Side-chain swaps in a nanobody modelled against a VapC toxin

The starting design was a nanobody of 126 residues that took up no reliable position on its target, a VapC family toxin of a type II toxin-antitoxin system from Treponema sp. All structures and binding outcomes described here were predictions, unsupported by any affinity measurement. Residues are numbered sequentially along each chain, not by an antibody scheme.

Target sequence: MNDIISNKTHRIALDTNFLVDLDITVSPRHEKVLSILNDLGKSKSEIFITEDALLEYIHVVTDAKRFPNPFSIKMALERIRYINNHPHFTILHSDQDDFEICMQWIQKYNLGRKRLTDTMMAATYFNNGITELWTANANDFEIFDCFDIKSTV

Starting nanobody: EVQLVESGGGLVQPGGSLRLSCAASGFRFMPRIVIHWVRRAPGKGEELVARISLEDGDTYYADSVKGRFTISADISKNTAYLQMNSLRVEDTAVYYCARGRAVKTKMRTVYHIQHWGQGTLVTVSS

Backbone model:
Amino acid sequence: MNDIISNKTHRIALDTNFLVDLDITVSPRHEKVLSILNDLGKSKSEIFITEDALLEYIHVVTDAKRFPNPFSIKMALERIRYINNHPHFTILHSDQDDFEICMQWIQKYNLGRKRLTDTMMAATYFNNGITELWTANANDFEIFDCFDIKSTV
Amino acid sequence: EVQLVESGGGLVQPGGSLRLSCAASGFRFMPRIVIHWVRRAPGKGEELVARISLEDGDTYYADSVKGRFTISADISKNTAYLQMNSLRVEDTAVYYCARGRAVKTKMRTVYHIQHWGQGTLVTVSS
Repeated sequence: MNDIISNKTHRIALDTNFLVDLDITVSPRHEKVLSILNDLGKSKSEIFITEDALLEYIHVVTDAKRFPNPFSIKMALERIRYINNHPHFTILHSDQDDFEICMQWIQKYNLGRKRLTDTMMAATYFNNGITELWTANANDFEIFDCFDIKSTV
Repeated sequence: EVQLVESGGGLVQPGGSLRLSCAASGFRFMPRIVIHWVRRAPGKGEELVARISLEDGDTYYADSVKGRFTISADISKNTAYLQMNSLRVEDTAVYYCARGRAVKTKMRTVYHIQHWGQGTLVTVSS
């Protein structure tokens, strides 16, 4: 039987800080995000991550000013490659429609220059119908009024 | 503003043919867009009739219409079509065009419908 609703699997979106907390084991939130990821694996959830979030991940985990033992670029790229090949992770690519929503949200909510990249990430998740979002920065995404925000804090 | 306008519905006898059109405005047809035809018969829920991926032209048809209906798209005219042949009384419904996208995961393709048209009525009756 063909089903118009083919999206029966639990689908979740990750903010950049989830991946950072997962891989930087000294993070105060490391154990919590690891536990969440294990629970998602048991429920066979599909995990979605945008290109923007992955680029920001590389930027964060390689920053020696931020971490005493930062990743090399090579290590960060190997991690991205692992995610790209993992059966439960899917990298979302943004398109023109996602950008249009992003521009509309920037104008509608009068967002400043520091909100541009996470607004693009949010627009991409929204326009793909993936609205359960895990983040340490719940306040940043409440304004869009379309996400089921799950806090890692 | 994204809009989808269906046309081409009407009254037709069993065995007849109709061609439905779905004219898009406010966006351009491009890869990653998926066009759906969905119908709602009187007293019944929604049924996915056909789907076409604009990326590769891959199509899907419900078993109830396979071999009789053909979905197509003309990117230059920003328009999708549903050719309906050998119509039966049970094909009577309001037909909706819908725009969505597909995300290919390692396990399956996930679809999300983003916008719906207003519908066009098809009546198949003697």

Each mutant carried one swap in the binder and was compared with the template, meaning the best design up to that point.

The swap M30E, in CDR1, was predicted to be tolerated. The new glutamate made no lasting contact with the target, which may explain why exchanging a hydrophobic side chain for a charged one mattered little. The starting design remained the template.

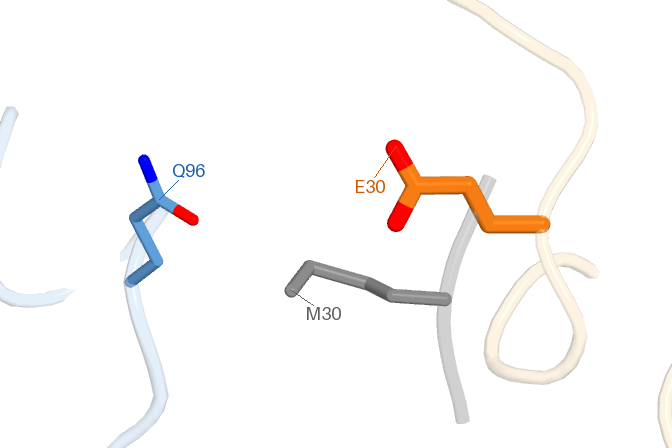
M30E is shown with target Gln96, with the old side chain in gray, the new one in orange and the target in blue. Throughout, dashed lines are the polar contacts of just the one model drawn; the text follows the consensus of the predictions, so the two can differ.

In CDR3, K106L was predicted to impair binding and was not kept. Leucine removed a positive charge and a hydrogen-bond donor, but neither design had a dependable placement, so the loss could not be traced to a contact.

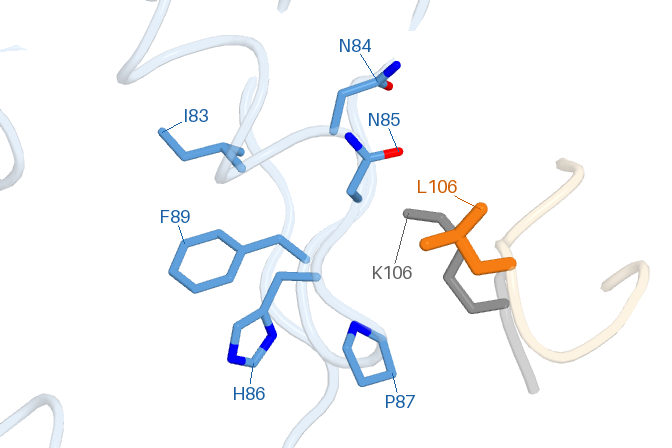
K106L is shown with target Ile83 to Pro87 and Phe89.

With R101Q, also in CDR3, predicted affinity was lower, and the template stood. Glutamine can form hydrogen bonds but lacks the reach and charge of arginine. Either property might have mattered, though the binding geometry stayed too uncertain to say.

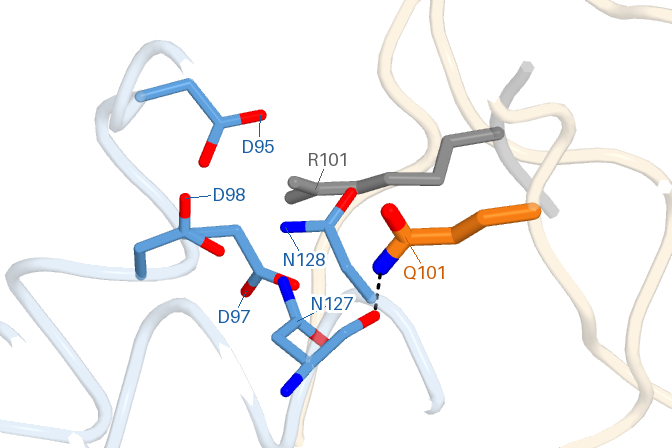
R101Q appears with target Asp95, Asp97, Asp98, Asn127 and Asn128.

The K106R swap was predicted to be damaging and was set aside. The complex again remained ill defined. Since arginine preserved the charge and, like leucine, fell behind lysine, positive charge alone was probably insufficient at this position.

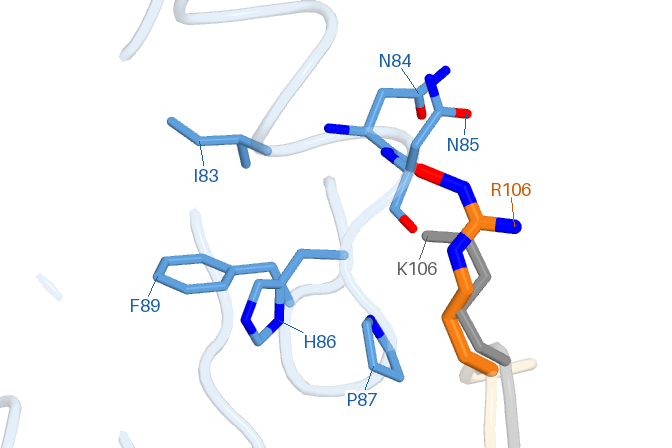
K106R is drawn with target Ile83 to Pro87 and Phe89.

Further along CDR3, H112Y was expected to reduce affinity and was discarded. It replaced a compact imidazole with a larger phenolic ring, but no trustworthy structure was available to show whether bulk was responsible.

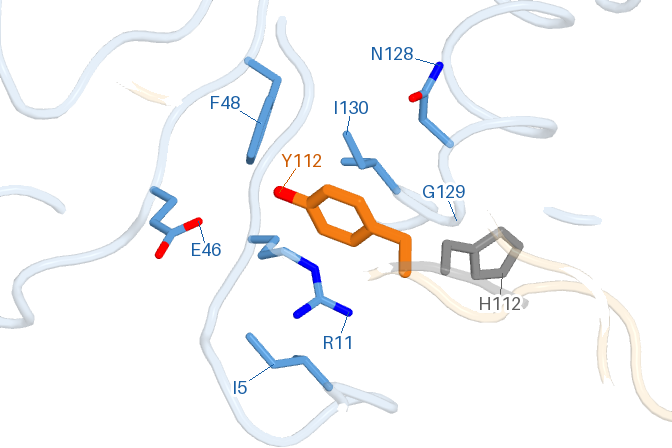
H112Y is shown with target residues including Arg11, Phe48, Asn128 and Gly129.

At the same position, H112Q was predicted to impair binding, so histidine stayed. The interface was still unresolved. That both an aromatic and a flexible polar replacement fared worse suggested a preference for histidine's particular combination of shape and polarity.

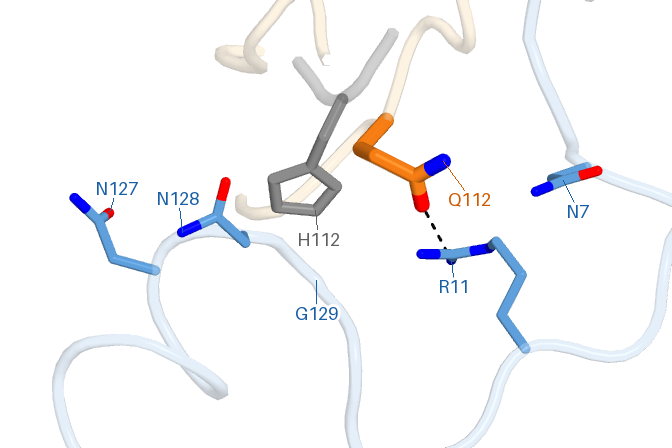
H112Q appears with target Asn7, Arg11 and Asn127 to Gly129.

For Q114K, near the end of CDR3, predicted affinity was lower, and glutamine was retained. A neutral amide that both donates and accepts hydrogen bonds had become a charged donor. With neither design docked convincingly, the contacts offered no explanation.

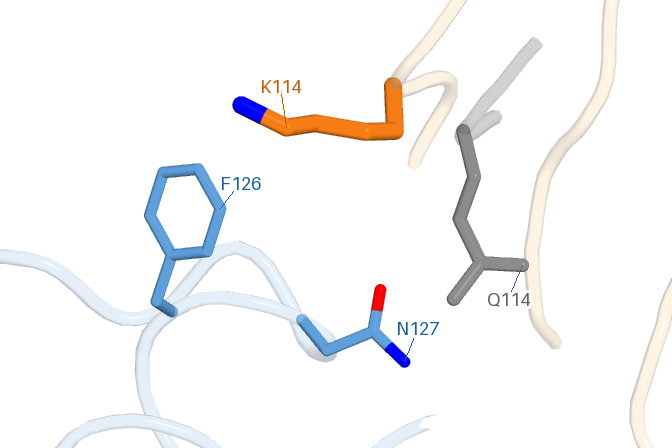
Q114K is drawn with target Phe126 and Asn127.

The R99L swap, at the beginning of CDR3, was predicted to leave binding about the same and was not adopted. Leucine found no consistent partner on the target, and the arginine's charge appeared dispensable in this background.

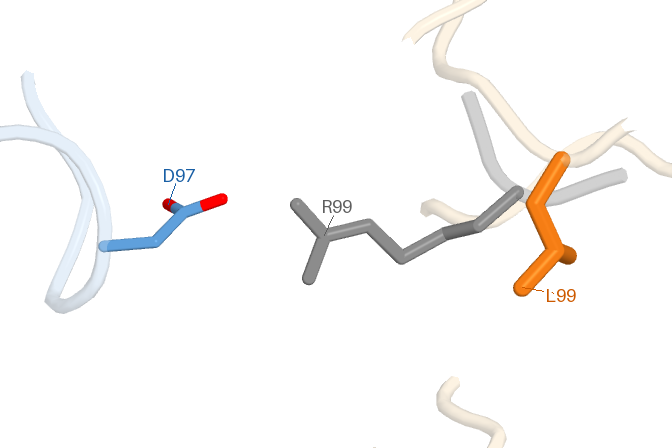
R99L is shown with target Asp97.

In the middle of CDR3, T105N was predicted to be damaging, leaving the template unchanged. A short, branched side chain bearing a hydroxyl had given way to a longer amide. The placement of both designs was too doubtful to assign a cause.

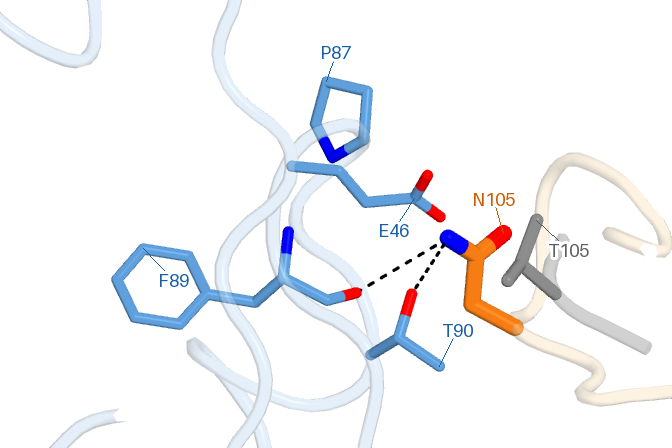
T105N appears with target Glu46, Pro87, Phe89 and Thr90, with the old binder superimposed on the new pose.

The I33Y swap, in CDR1, was predicted to improve binding greatly. Whereas the isoleucine design had no settled position, the tyrosine lay against target Asp97 and formed a hydrogen bond with it. Tyrosine offers a broad ring for packing and a hydroxyl suited to a carboxylate, while the isoleucine side chain offers nothing polar. This pairing plausibly helped to anchor the nanobody, and the mutant became the template.

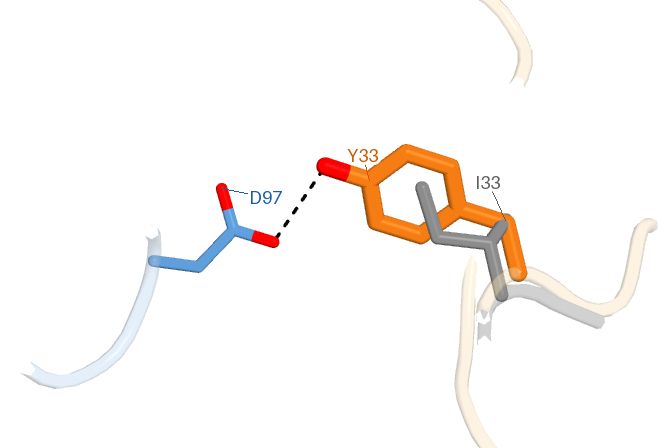
I33Y is drawn with target Asp97.

On this template, R99G in CDR3 was predicted to be tolerated. Arginine had only grazed target Asp97, and glycine made no persistent contact, but the interface shifted elsewhere. Binder Arg32 lost its salt bridge to Asp97 and hydrogen-bonded to the backbone of target His93, while binder Tyr33 lost both its hydrogen bond and its packing with Asp97. Binder His36 and Val38 came to rest against target Ile5. These gains may have offset the losses, and the swap was not carried forward.

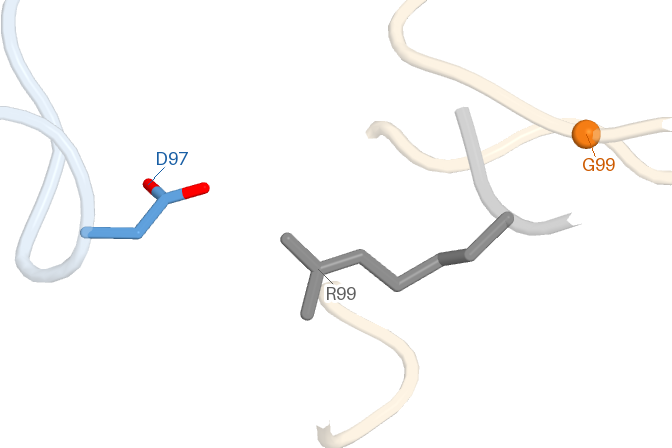
R99G is shown with target Asp97.

The CDR3 swap V110Q was expected to enhance affinity. Valine had simply leaned against target Arg11, whereas glutamine formed hydrogen bonds with both Arg11 and Glu46 of the target. An amide can accept a bond from arginine and donate one to glutamate, so it probably suited this charged patch better than a hydrocarbon did. Although binder Val103 lost its contact with target Leu92, V110Q joined I33Y in the template.

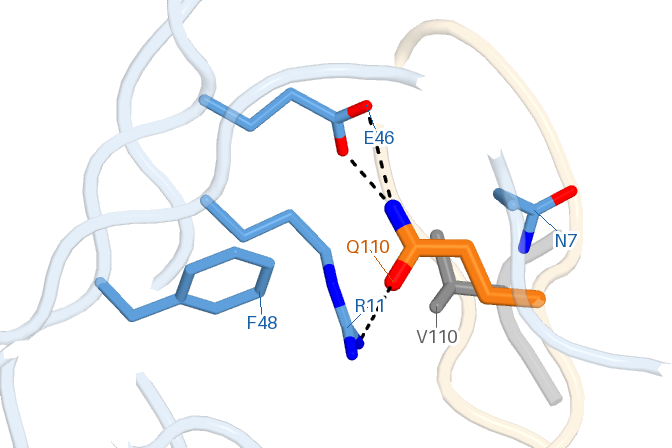
V110Q appears with target Asn7, Arg11, Glu46 and Phe48.

The T105S swap, in CDR3, was predicted to be advantageous. Threonine had sat against target Phe48 and Thr90. Serine, smaller by a methyl group, kept the Phe48 contact and both touched and hydrogen-bonded to target Glu46. Binder Val103 and Arg108 gained backbone hydrogen bonds to target Arg11, and binder Gln110 exchanged its hydrogen bond to that arginine for packing. In return, binder Lys106 lost contact with target Asn85, and Arg108 gave up a salt bridge to target Glu46.

A small, unbranched side chain may have allowed the loop to settle more favorably. This reading also fitted the poorer result for the larger asparagine, although that was obtained on an earlier template. The serine was carried forward.

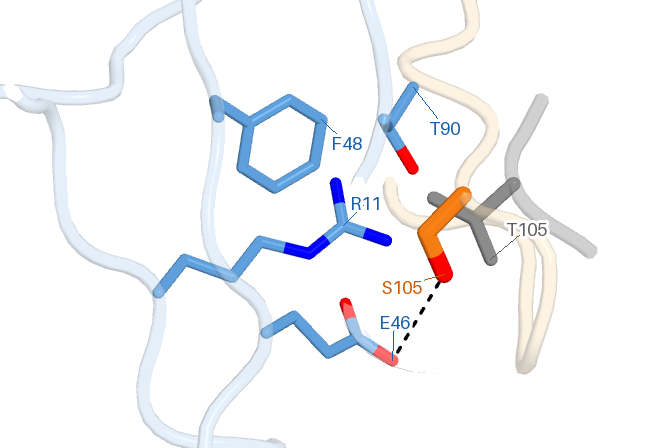
T105S is drawn with target Arg11, Glu46, Phe48 and Thr90.

With Q110D, predicted affinity was essentially unchanged. Aspartate stayed against target Arg11 and added a salt bridge to it. Binder Arg108 regained its salt bridge to target Glu46, and the binder's own framework Glu46 met target Ile4, but binder Met107 lost contact with target His88. The new ion pairs may have done little more than repay this loss and the cost of removing water from the charges. Glutamine stayed in the template.

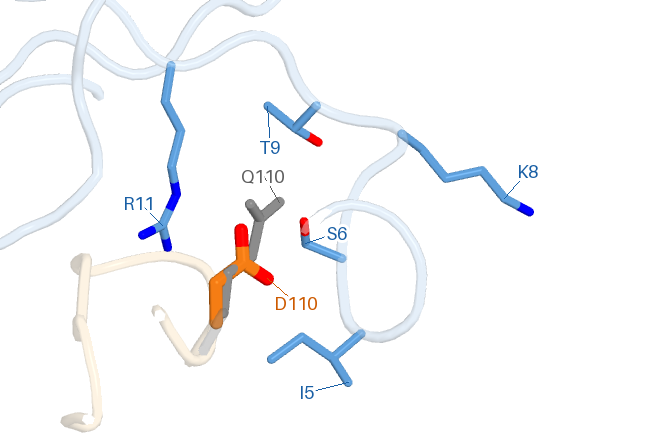
Q110D is shown with target Ile5, Ser6, Lys8, Thr9 and Arg11.

The neighboring CDR3 swap Y111V was predicted to impair binding severely and was rejected. Direct contacts did not account for this, since tyrosine had no stable contact with the target and valine only brushed target Ile5. In CDR1, however, Arg32 lost its salt bridge to target Asp97, and Tyr33 no longer packed against that residue. Salt bridges appeared from binder Arg99 to Asp97 and from binder Arg108 to target Glu46, as did a hydrogen bond from binder Gln110 to the backbone of target Thr9, evidently without compensating. The large ring may therefore have supported the binder's own loop arrangement.

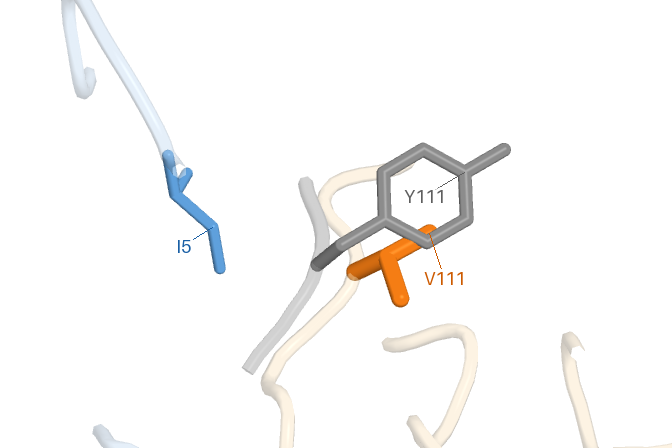
Y111V appears with target Ile5.

The Q110E swap was predicted to be tolerated. Glutamate preserved the packing against target Arg11, formed a salt bridge with it, and hydrogen-bonded to both the side chain and backbone of target Thr9. As with aspartate, extra polar contacts brought no clear benefit, perhaps because water competes well for such groups. The template was left as it was.

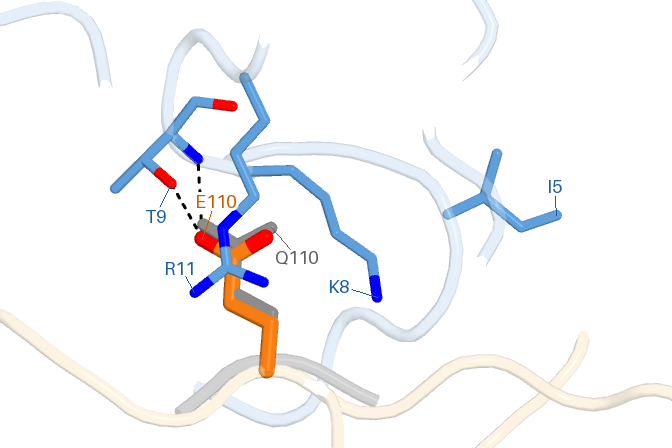
Q110E is drawn with target Ile5, Lys8, Thr9 and Arg11.

In CDR3, M107F was expected to reduce affinity, and methionine was retained. Methionine had lain against target Glu46 and His88, whereas phenylalanine lay against target Asn85, His86 and Pro87. Binder Ser105 lost its contact with target Phe48, although binder Arg108 recovered the salt bridge to target Glu46. The rigid ring probably could not occupy the space used by the flexible methionine and disturbed the adjacent packing.

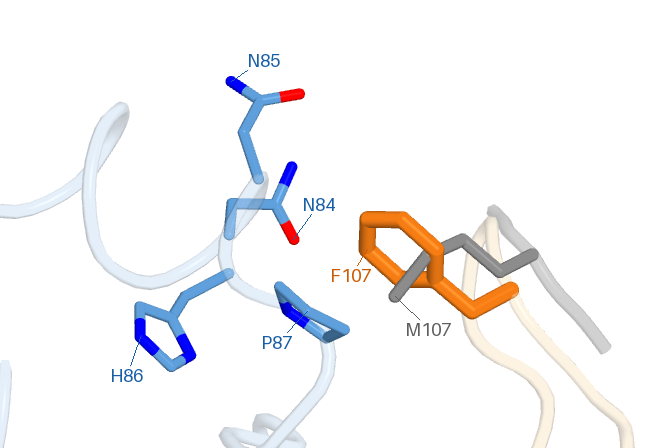
M107F is shown with target Asn84 to Pro87, with the old binder superimposed on the new pose.

The T109Q swap, also in CDR3, was predicted to be neutral for binding and was not taken up. Both side chains made only glancing contact with target Arg11. Binder Gln110 gained a hydrogen bond to that arginine while binder Arg108 lost one to target Thr9, an apparently even exchange.

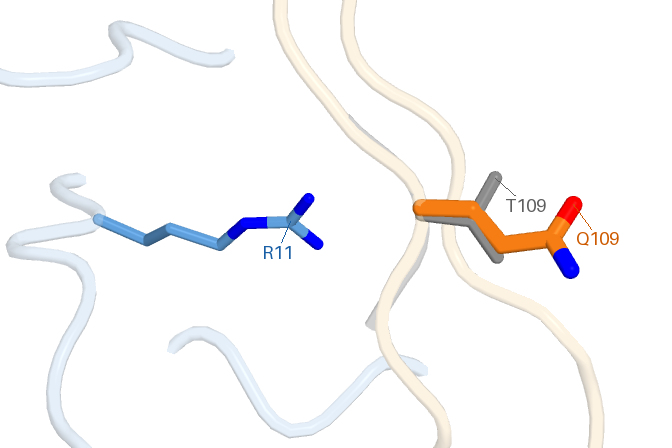
T109Q appears with target Arg11.

The best design overall thus carried I33Y, T105S and V110Q. It was predicted to bind far better than the starting nanobody, and its interface was modelled with confidence.

Final nanobody: EVQLVESGGGLVQPGGSLRLSCAASGFRFMPRYVIHWVRRAPGKGEELVARISLEDGDTYYADSVKGRFTISADISKNTAYLQMNSLRVEDTAVYYCARGRAVKSKMRTQYHIQHWGQGTLVTVSS

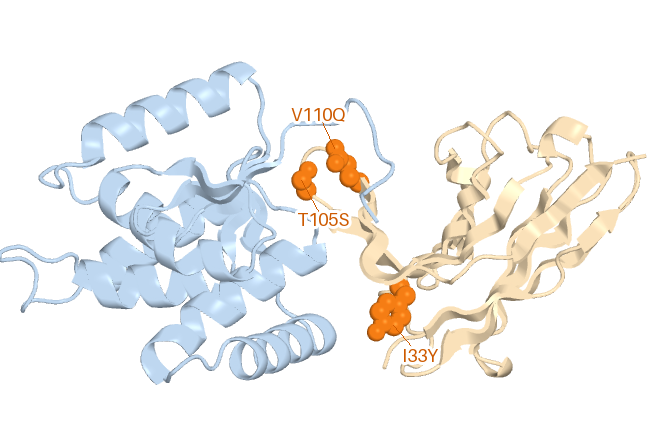
The whole final complex is shown with the target in pale blue, the binder in pale orange and the side chains changed by I33Y, T105S and V110Q as orange spheres.

Taken together, the predictions favored a binder that met the target's acidic patch with positive charges and a polar aromatic ring. Binder Tyr33, the source of the one large gain, engaged target Asp97. Binder Arg32 formed salt bridges with target Asp95 and Asp97, and binder Arg101 did so with target Asp95 and Asp98 while hydrogen-bonding to target Asn128. These charge pairs offered a likely reason why glutamine at 101 had been disfavored.

Along the rest of CDR3, the preference was for closely fitted side chains. Binder Val103 rested on target Phe48 and Asn128, a small serine at 105 reached target Glu46, and a flexible methionine at 107 covered target Glu46 and His88. Binder Lys106 hydrogen-bonded to the backbone of target Asn84, His86 and Phe89, a site that probably suited its compact ammonium group better than either leucine or arginine. Binder Arg108 held target Thr9 and Arg11, and position 110, beside Arg11, was served about equally by glutamine, aspartate or glutamate. Binder His112 lay on target Asn128 and Gly129, binder Gln114 hydrogen-bonded to target Asn127, and framework Val38 and Trp116 supplied hydrophobic packing for target Ile4.

The predictions argued against asparagine at binder position 105, phenylalanine at 107 and the replacements tried at 101, 106, 112 and 114, whereas positions 30, 99 and 109 accepted the swaps made there without benefit. They argued most strongly for keeping tyrosine rather than valine at 111, even though that tyrosine had no steady hold on the target itself.